# Changing a nanobody against papillomavirus protein E6

The starting design is a 118-residue nanobody that sits against a strand and a short helix of protein E6 from Micromys minutus papillomavirus. All structures and binding effects described here are computed, and none is measured.

Target sequence: MPQPTRPYSFMELCREYTLEQLLKFLNVTLDTLMLPCHFCSSFMDLNNKASYLASQLKVIVKDCCFKGACIKCRRKLAFAERQKYQVCVGEADLVEAMVGSHVINLTVRCSECLALLTASEKLDAKCELQTFILVRHMWRTSCRACRTPAIEC

Starting design: EVQLVESGGGLVQPGRSLTLSCAASGFSTSDNGVGWYRQAPGKQRELVAAINNDIKYVADSVKGRFTISRDNAKNSIYLQMNSLRPEDTALYYCAALLKEDSIIFFYWGQGTQVTVSS

Residues are numbered sequentially along each chain, not by an antibody scheme, and belong to the binder unless marked as the target's.

Framework residues Arg45 and Leu47 form backbone hydrogen bonds with Val89 in the target's strand. Ala50, Asn52 and Tyr57 of CDR2, with Leu97 of CDR3, cover the target's helix from Asp93 to Val99. Further along CDR3, Ile104 and Phe105 meet target His137, while Phe106 rests on target Val87, Cys88 and Leu134.

## Trial 1: isoleucine in place of both Asn52 and Ala95

With the two isoleucines, the binder is predicted to grip the target worse than the starting design. Asn52 hydrogen-bonds to the backbone of target Ala97, which an isoleucine side chain cannot do, and Ala95 grazes target Met98. The variant has no reliable pose, and neither change can be blamed alone.

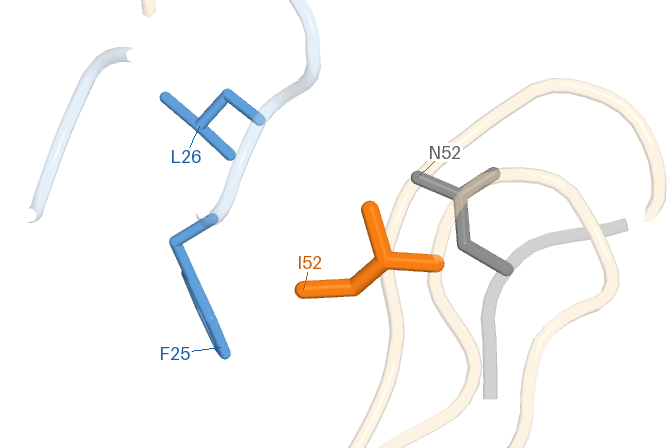
Isoleucine in place of Asn52 with target Phe25 and Leu26, the old binder overlaid on the new pose (old side chain gray, new orange, target residues blue). Each close-up shows one of several predicted models, with close polar atoms joined by dashes; the text counts only contacts that most of the models share.

## Trial 2: tryptophan in place of Ala95

Tryptophan, placed in the starting design, probably shifts predicted binding unfavorably. A large indole may not fit where alanine just reaches target Met98, although the variant's placement is too uncertain to confirm this.

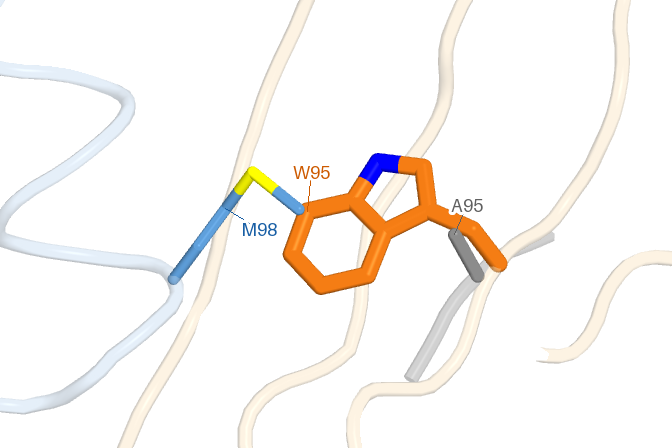
Tryptophan in place of Ala95, with target Met98.

## Trial 3: methionine in place of Val34 and Tyr57, isoleucine in place of Gly35

These three changes are predicted to weaken binding. Val34 and Gly35 of CDR1 skim target Met98, while Tyr57 lies across target Asp93, Leu94 and Ala97. No dependable pose emerges to show which replacement matters.

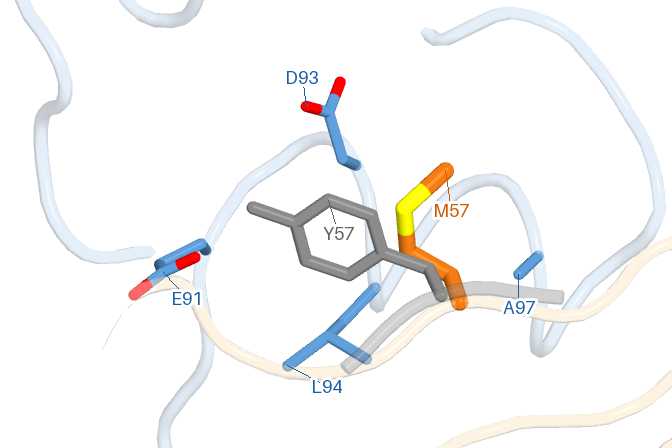
Methionine in place of Tyr57, with target Glu91, Asp93, Leu94 and Ala97.

## Trial 4: tryptophan in place of Ala50, asparagine in place of Tyr57, tyrosine in place of Ala95

With this combination, the modelled grip is worse. Both alanines lie by target Met98, so aromatic rings may crowd the helix, and asparagine offers less packing surface than Tyr57. The new contacts cannot be assigned reliably.

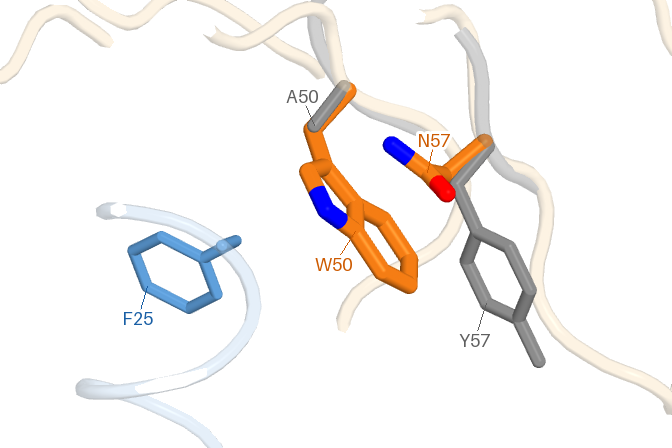
Tryptophan in place of Ala50 and asparagine in place of Tyr57, with target Phe25 and the old binder overlaid on the new pose.

## Trial 5: isoleucine in place of Ala50, tyrosine in place of Phe106

This pair shifts computed binding unfavorably. It adds a branched side chain where Ala50 meets target Met98, and a hydroxyl to the ring beside target Leu134. The resulting pose is uncertain, and the two effects cannot be separated here.

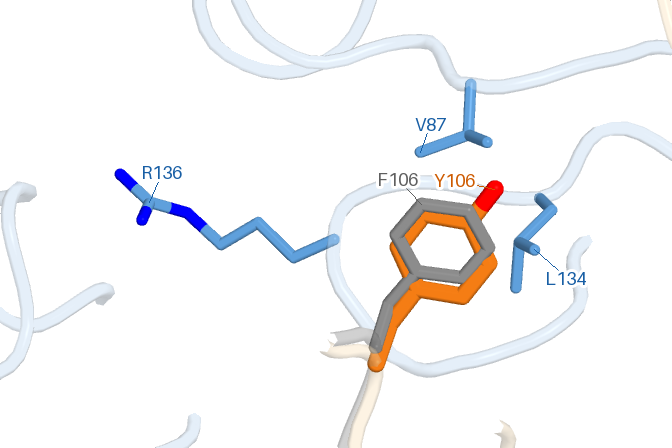
Tyrosine in place of Phe106, with target Val87, Leu134 and Arg136 and the old binder overlaid on the new pose.

## Trial 6: leucine in place of Ile103, asparagine in place of Ile104, histidine in place of Phe105

These CDR3 changes are predicted to strengthen binding greatly. Position 103 still brushes target His137, position 104 keeps its backbone hydrogen bond to it, and His105 touches it less than phenylalanine does. Elsewhere, Tyr57 gains a hydrogen bond to target Asp93 and Phe106 reaches target Met98, while Asn52 stops packing against target Ala97.

The more polar loop may let the binder settle differently, though no single change can take the credit. All three are carried forward in the best design so far.

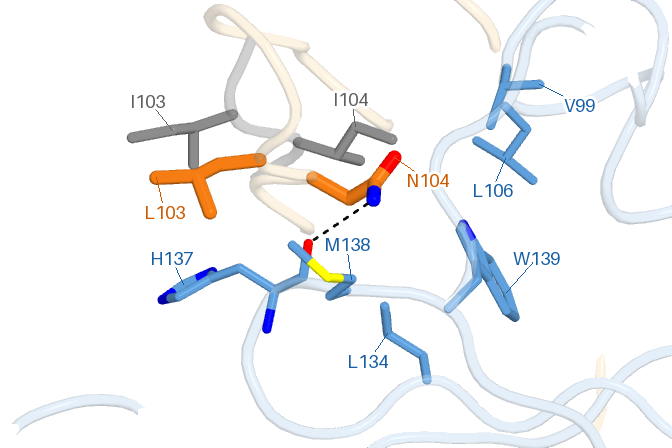
Asparagine in place of Ile104 and leucine in place of Ile103, with target Val99, Leu134, His137 and Trp139.

## Trial 7: phenylalanine in place of Gly33, tyrosine in place of Val34, tryptophan in place of Leu97

With three added aromatics, the binder is expected to grip far worse than the best design so far. Gly33 and Val34 lightly touch the target's helix, and Leu97 rests on target Met98 and Val99. The rings may overfill this space, but there is no trustworthy pose to check.

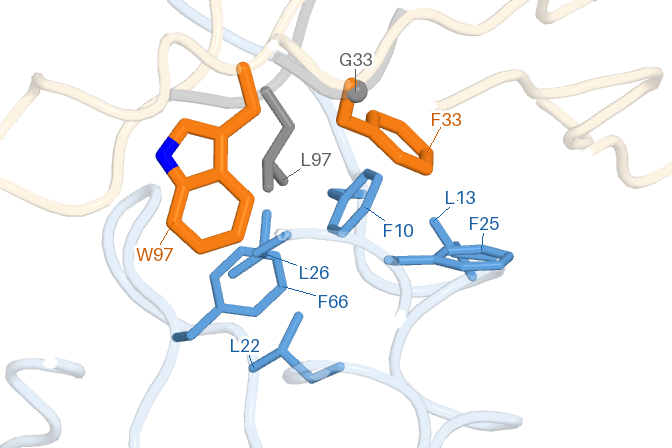
Tryptophan in place of Leu97 and phenylalanine in place of Gly33, with target Leu22, Phe25 and Leu26 and the old binder overlaid on the new pose.

## Trial 8: phenylalanine in place of Tyr57

Phenylalanine, placed in the best design so far, shifts predicted binding sharply for the worse. It lacks the hydroxyl that bonds to target Asp93. With the variant's pose unresolved, however, this does not establish that the bond is needed, and the size of the loss remains unexplained.

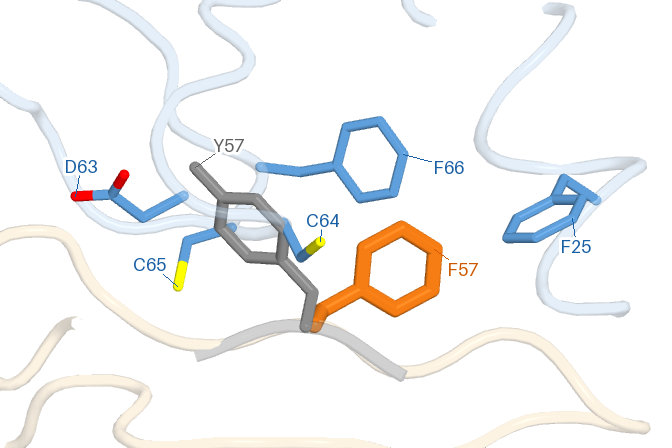
Phenylalanine in place of Tyr57, with target Phe25, Asp63 and Phe66 and the old binder overlaid on the new pose.

## Trial 9: leucine in place of Gly33, valine in place of Ala96, asparagine in place of His105

This set is predicted to weaken binding greatly. Gly33 and Ala96 only graze the target's helix, as His105 does target His137. Such slight contacts do not explain the loss, and the new arrangement is uncertain.

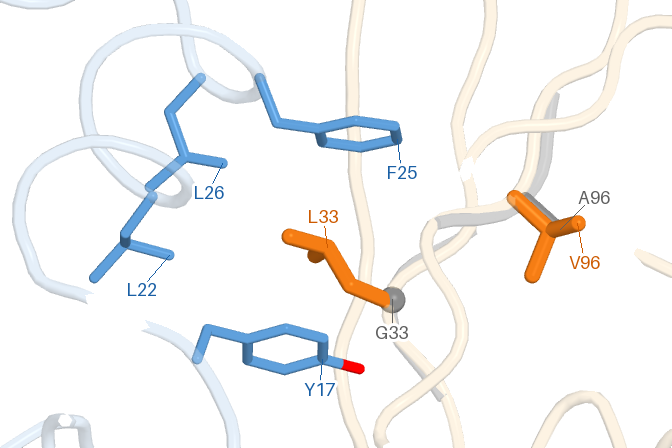
Leucine in place of Gly33 and valine in place of Ala96, with target Tyr17, Leu22, Phe25 and Leu26 and the old binder overlaid on the new pose.

## Trial 10: aspartate in place of Lys99

With aspartate, the modelled grip is about the same. Lysine just reaches target Val99 and aspartate makes no lasting contact, suggesting that charge matters little here. The bond from Tyr57 to target Asp93 disappears, while Leu97 gains packing against target Trp139. The change is not kept.

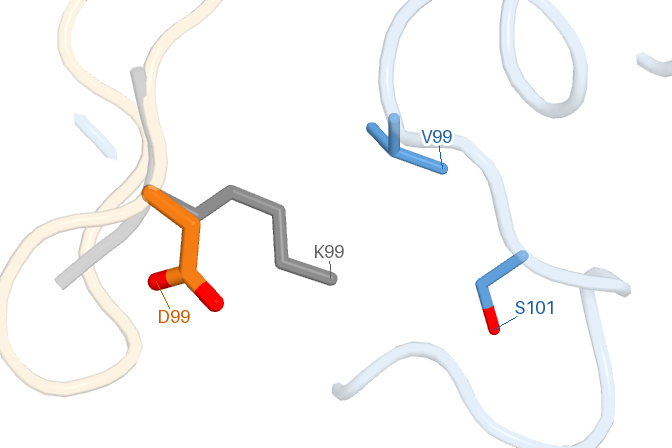
Aspartate in place of Lys99, with target Val99 and Ser101.

## Trial 11: methionine in place of Ala50, asparagine in place of His105

These changes cause a large unfavorable shift in computed binding. Ala50 fits against target Ala97 and Met98, where methionine may be too long. Asn105 also features in trial 9, however, and without a credible pose either could be responsible.

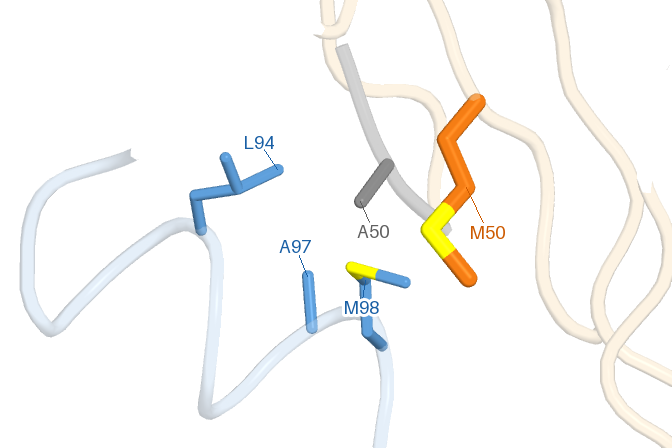
Methionine in place of Ala50, with target Leu94, Ala97 and Met98.

## Trial 12: valine in place of Ala96, methionine in place of Asn104

This pair is predicted to leave binding essentially unchanged. Valine, like alanine, scarcely meets target Met98. Met104 keeps the backbone bond to target His137 and adds packing against target Val99, perhaps offset by Tyr57 losing its bond to target Asp93 and its packing against target Leu94. Neither change is kept.

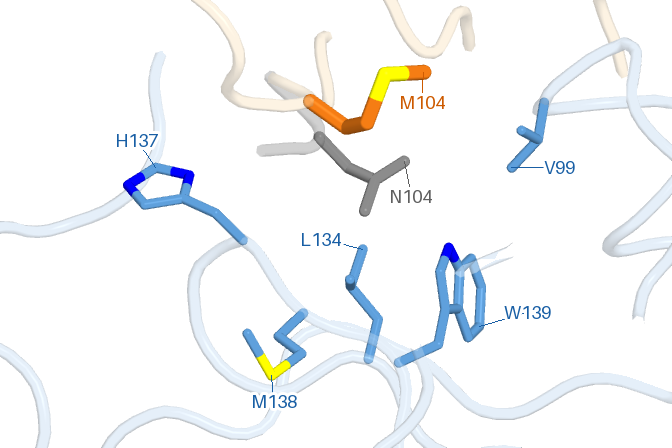
Methionine in place of Asn104, with target Val99, Leu134, His137 and Trp139.

## Trial 13: phenylalanine in place of Gly35, arginine in place of Tyr57

With these replacements, the binder is predicted to grip worse. Phe35 now presses on target Met98, but Ala50 and Leu97 lose their packing there, suggesting that the ring displaces its neighbors. Arg57 lies against target Asp93 and Ala97 without forming a salt bridge.

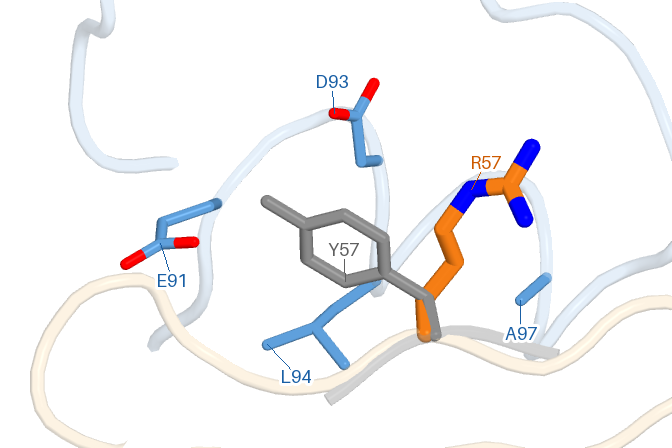
Arginine in place of Tyr57, with target Glu91, Asp93, Leu94 and Ala97.

## Trial 14: valine in place of Gly33, tyrosine in place of Ile51, serine in place of Tyr57

Together these changes leave computed binding about where it was. Val33 gains packing against target Met98, position 51 loses its faint touch on target Ala97, and Ser57 only skims the helix that tyrosine covers. Tyr57 therefore appears replaceable, at least in this company. None of the changes is kept.

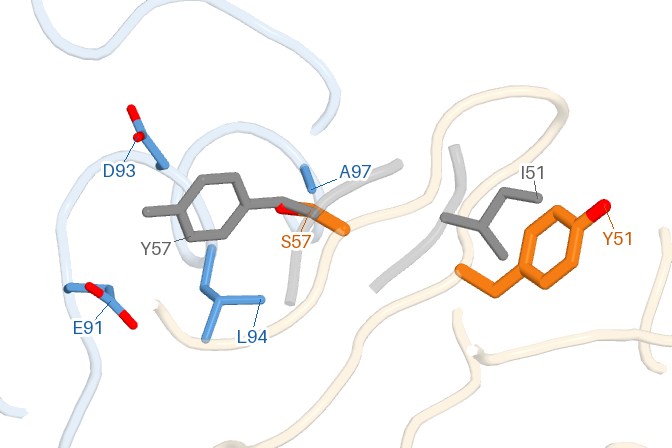
Serine in place of Tyr57 and tyrosine in place of Ile51, with target Glu91, Asp93, Leu94 and Ala97.

## Trial 15: leucine in place of Asn104, proline in place of Phe106

Leucine and proline are predicted to weaken binding. Leu104 adds contact with target Val99, but Pro106 gives up phenylalanine's close fit against target Cys88, Met98 and Leu134. Because a similar side chain at 104 is tolerated in trial 12, proline is the likelier cause.

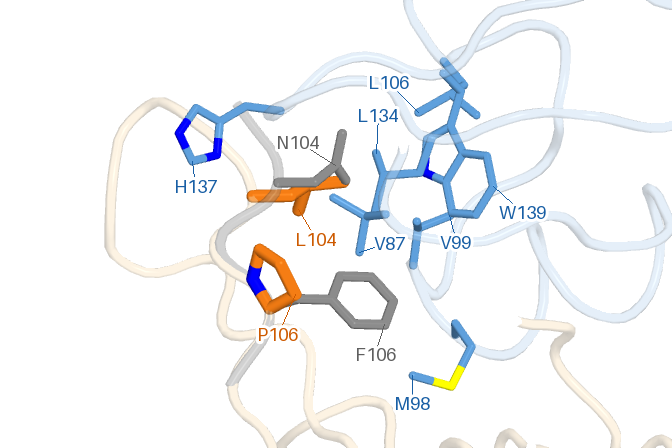
Leucine in place of Asn104 and proline in place of Phe106, with target Met98, Val99, Leu134 and His137.

## Trial 16: arginine in place of Ile55, serine in place of Tyr57

With arginine and serine in CDR2, the modelled grip is better. Ile55 rests on target Ala97, whereas the longer Arg55 also reaches target Gly100 and Ser101 and forms a salt bridge with target Glu96. Ser57 still packs against target Asp93 and Leu94, without tyrosine's hydrogen bond. A positive charge plausibly suits this acidic helix, although arginine is not tested alone. Both changes are carried forward.

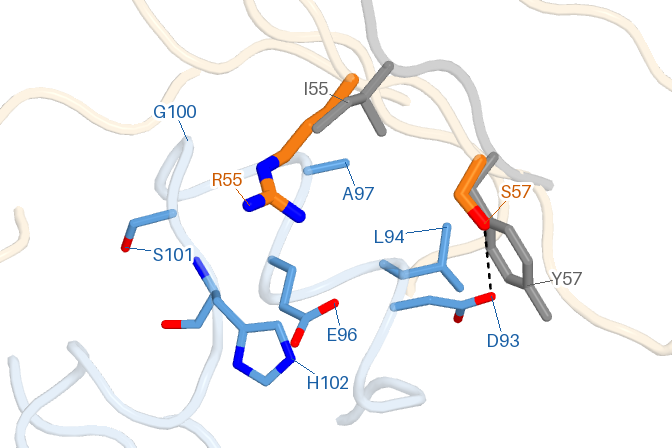
Serine in place of Tyr57 and arginine in place of Ile55, with target Asp93, Leu94, Glu96, Ala97 and Ser101.

## Trial 17: tyrosine in place of Phe106

Tyrosine, placed in the best design so far, shifts predicted binding favorably. The ring stays against target Met98 and Leu134, gives up packing against target Val87 and Cys88, and gains a hydrogen bond to target Trp139, a likely source of the benefit. Tyr37 takes over from Leu97 against target Met98, and Asn104 loses its backbone bond to target His137.

The change is kept. It also casts suspicion on Ile50 in trial 5, although the surrounding sequence differs there.

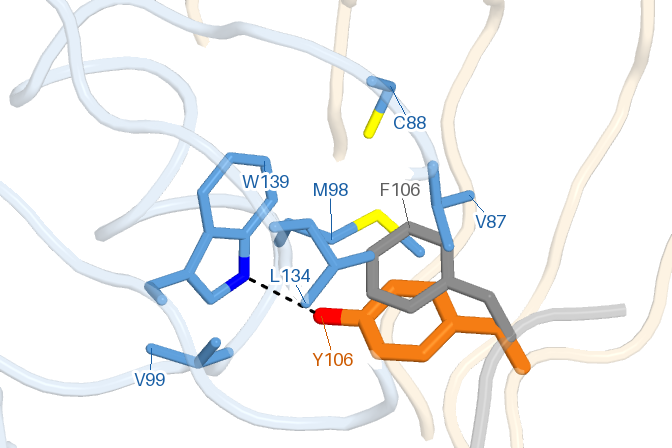
Tyrosine in place of Phe106, with target Val87, Cys88, Met98, Leu134 and Trp139.

## The final design

The best design overall has Arg55, Ser57, Leu103, Asn104, His105 and Tyr106. It is predicted to bind far better than the starting design, with a confidently modelled interface.

Final sequence: EVQLVESGGGLVQPGRSLTLSCAASGFSTSDNGVGWYRQAPGKQRELVAAINNDRKSVADSVKGRFTISRDNAKNSIYLQMNSLRPEDTALYYCAALLKEDSLNHYYWGQGTQVTVSS

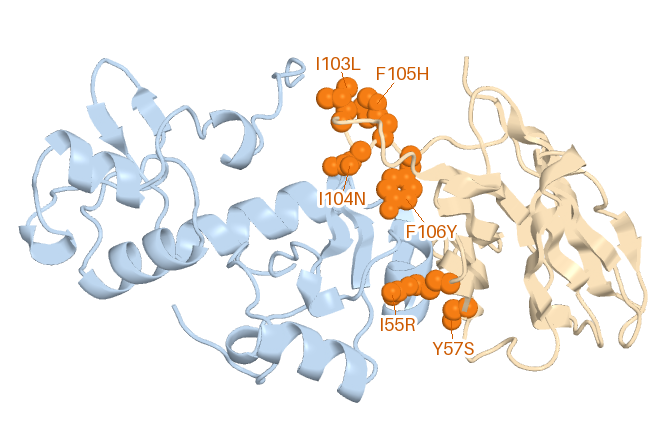
The final complex, with the target pale blue, the binder pale orange and side chains that differ from the start as orange spheres.

## What this target wants from a binder

The predictions favor keeping the backbone pairing of Arg45 and Leu47 with target Val89, and surrounding target Met98 with Tyr37, a small Ala50 and an aromatic ring at 106. Tyrosine does best there, combining hydrophobic packing with a hydrogen bond to target Trp139.

They also favor leucine, asparagine and histidine together at 103 to 105, and a long, positive Arg55 paired with a small, polar Ser57. Arg55 packs against target Ala97 and Ser101 in the final model, but its salt bridge does not persist, so charge may not be the whole explanation.

The predictions argue against phenylalanine at 57 and probably proline at 106. They also disfavor extra bulk at 35, 50 and 95, though that evidence comes mostly from combined changes. Small side chains at these positions appear to leave room for the target's helix.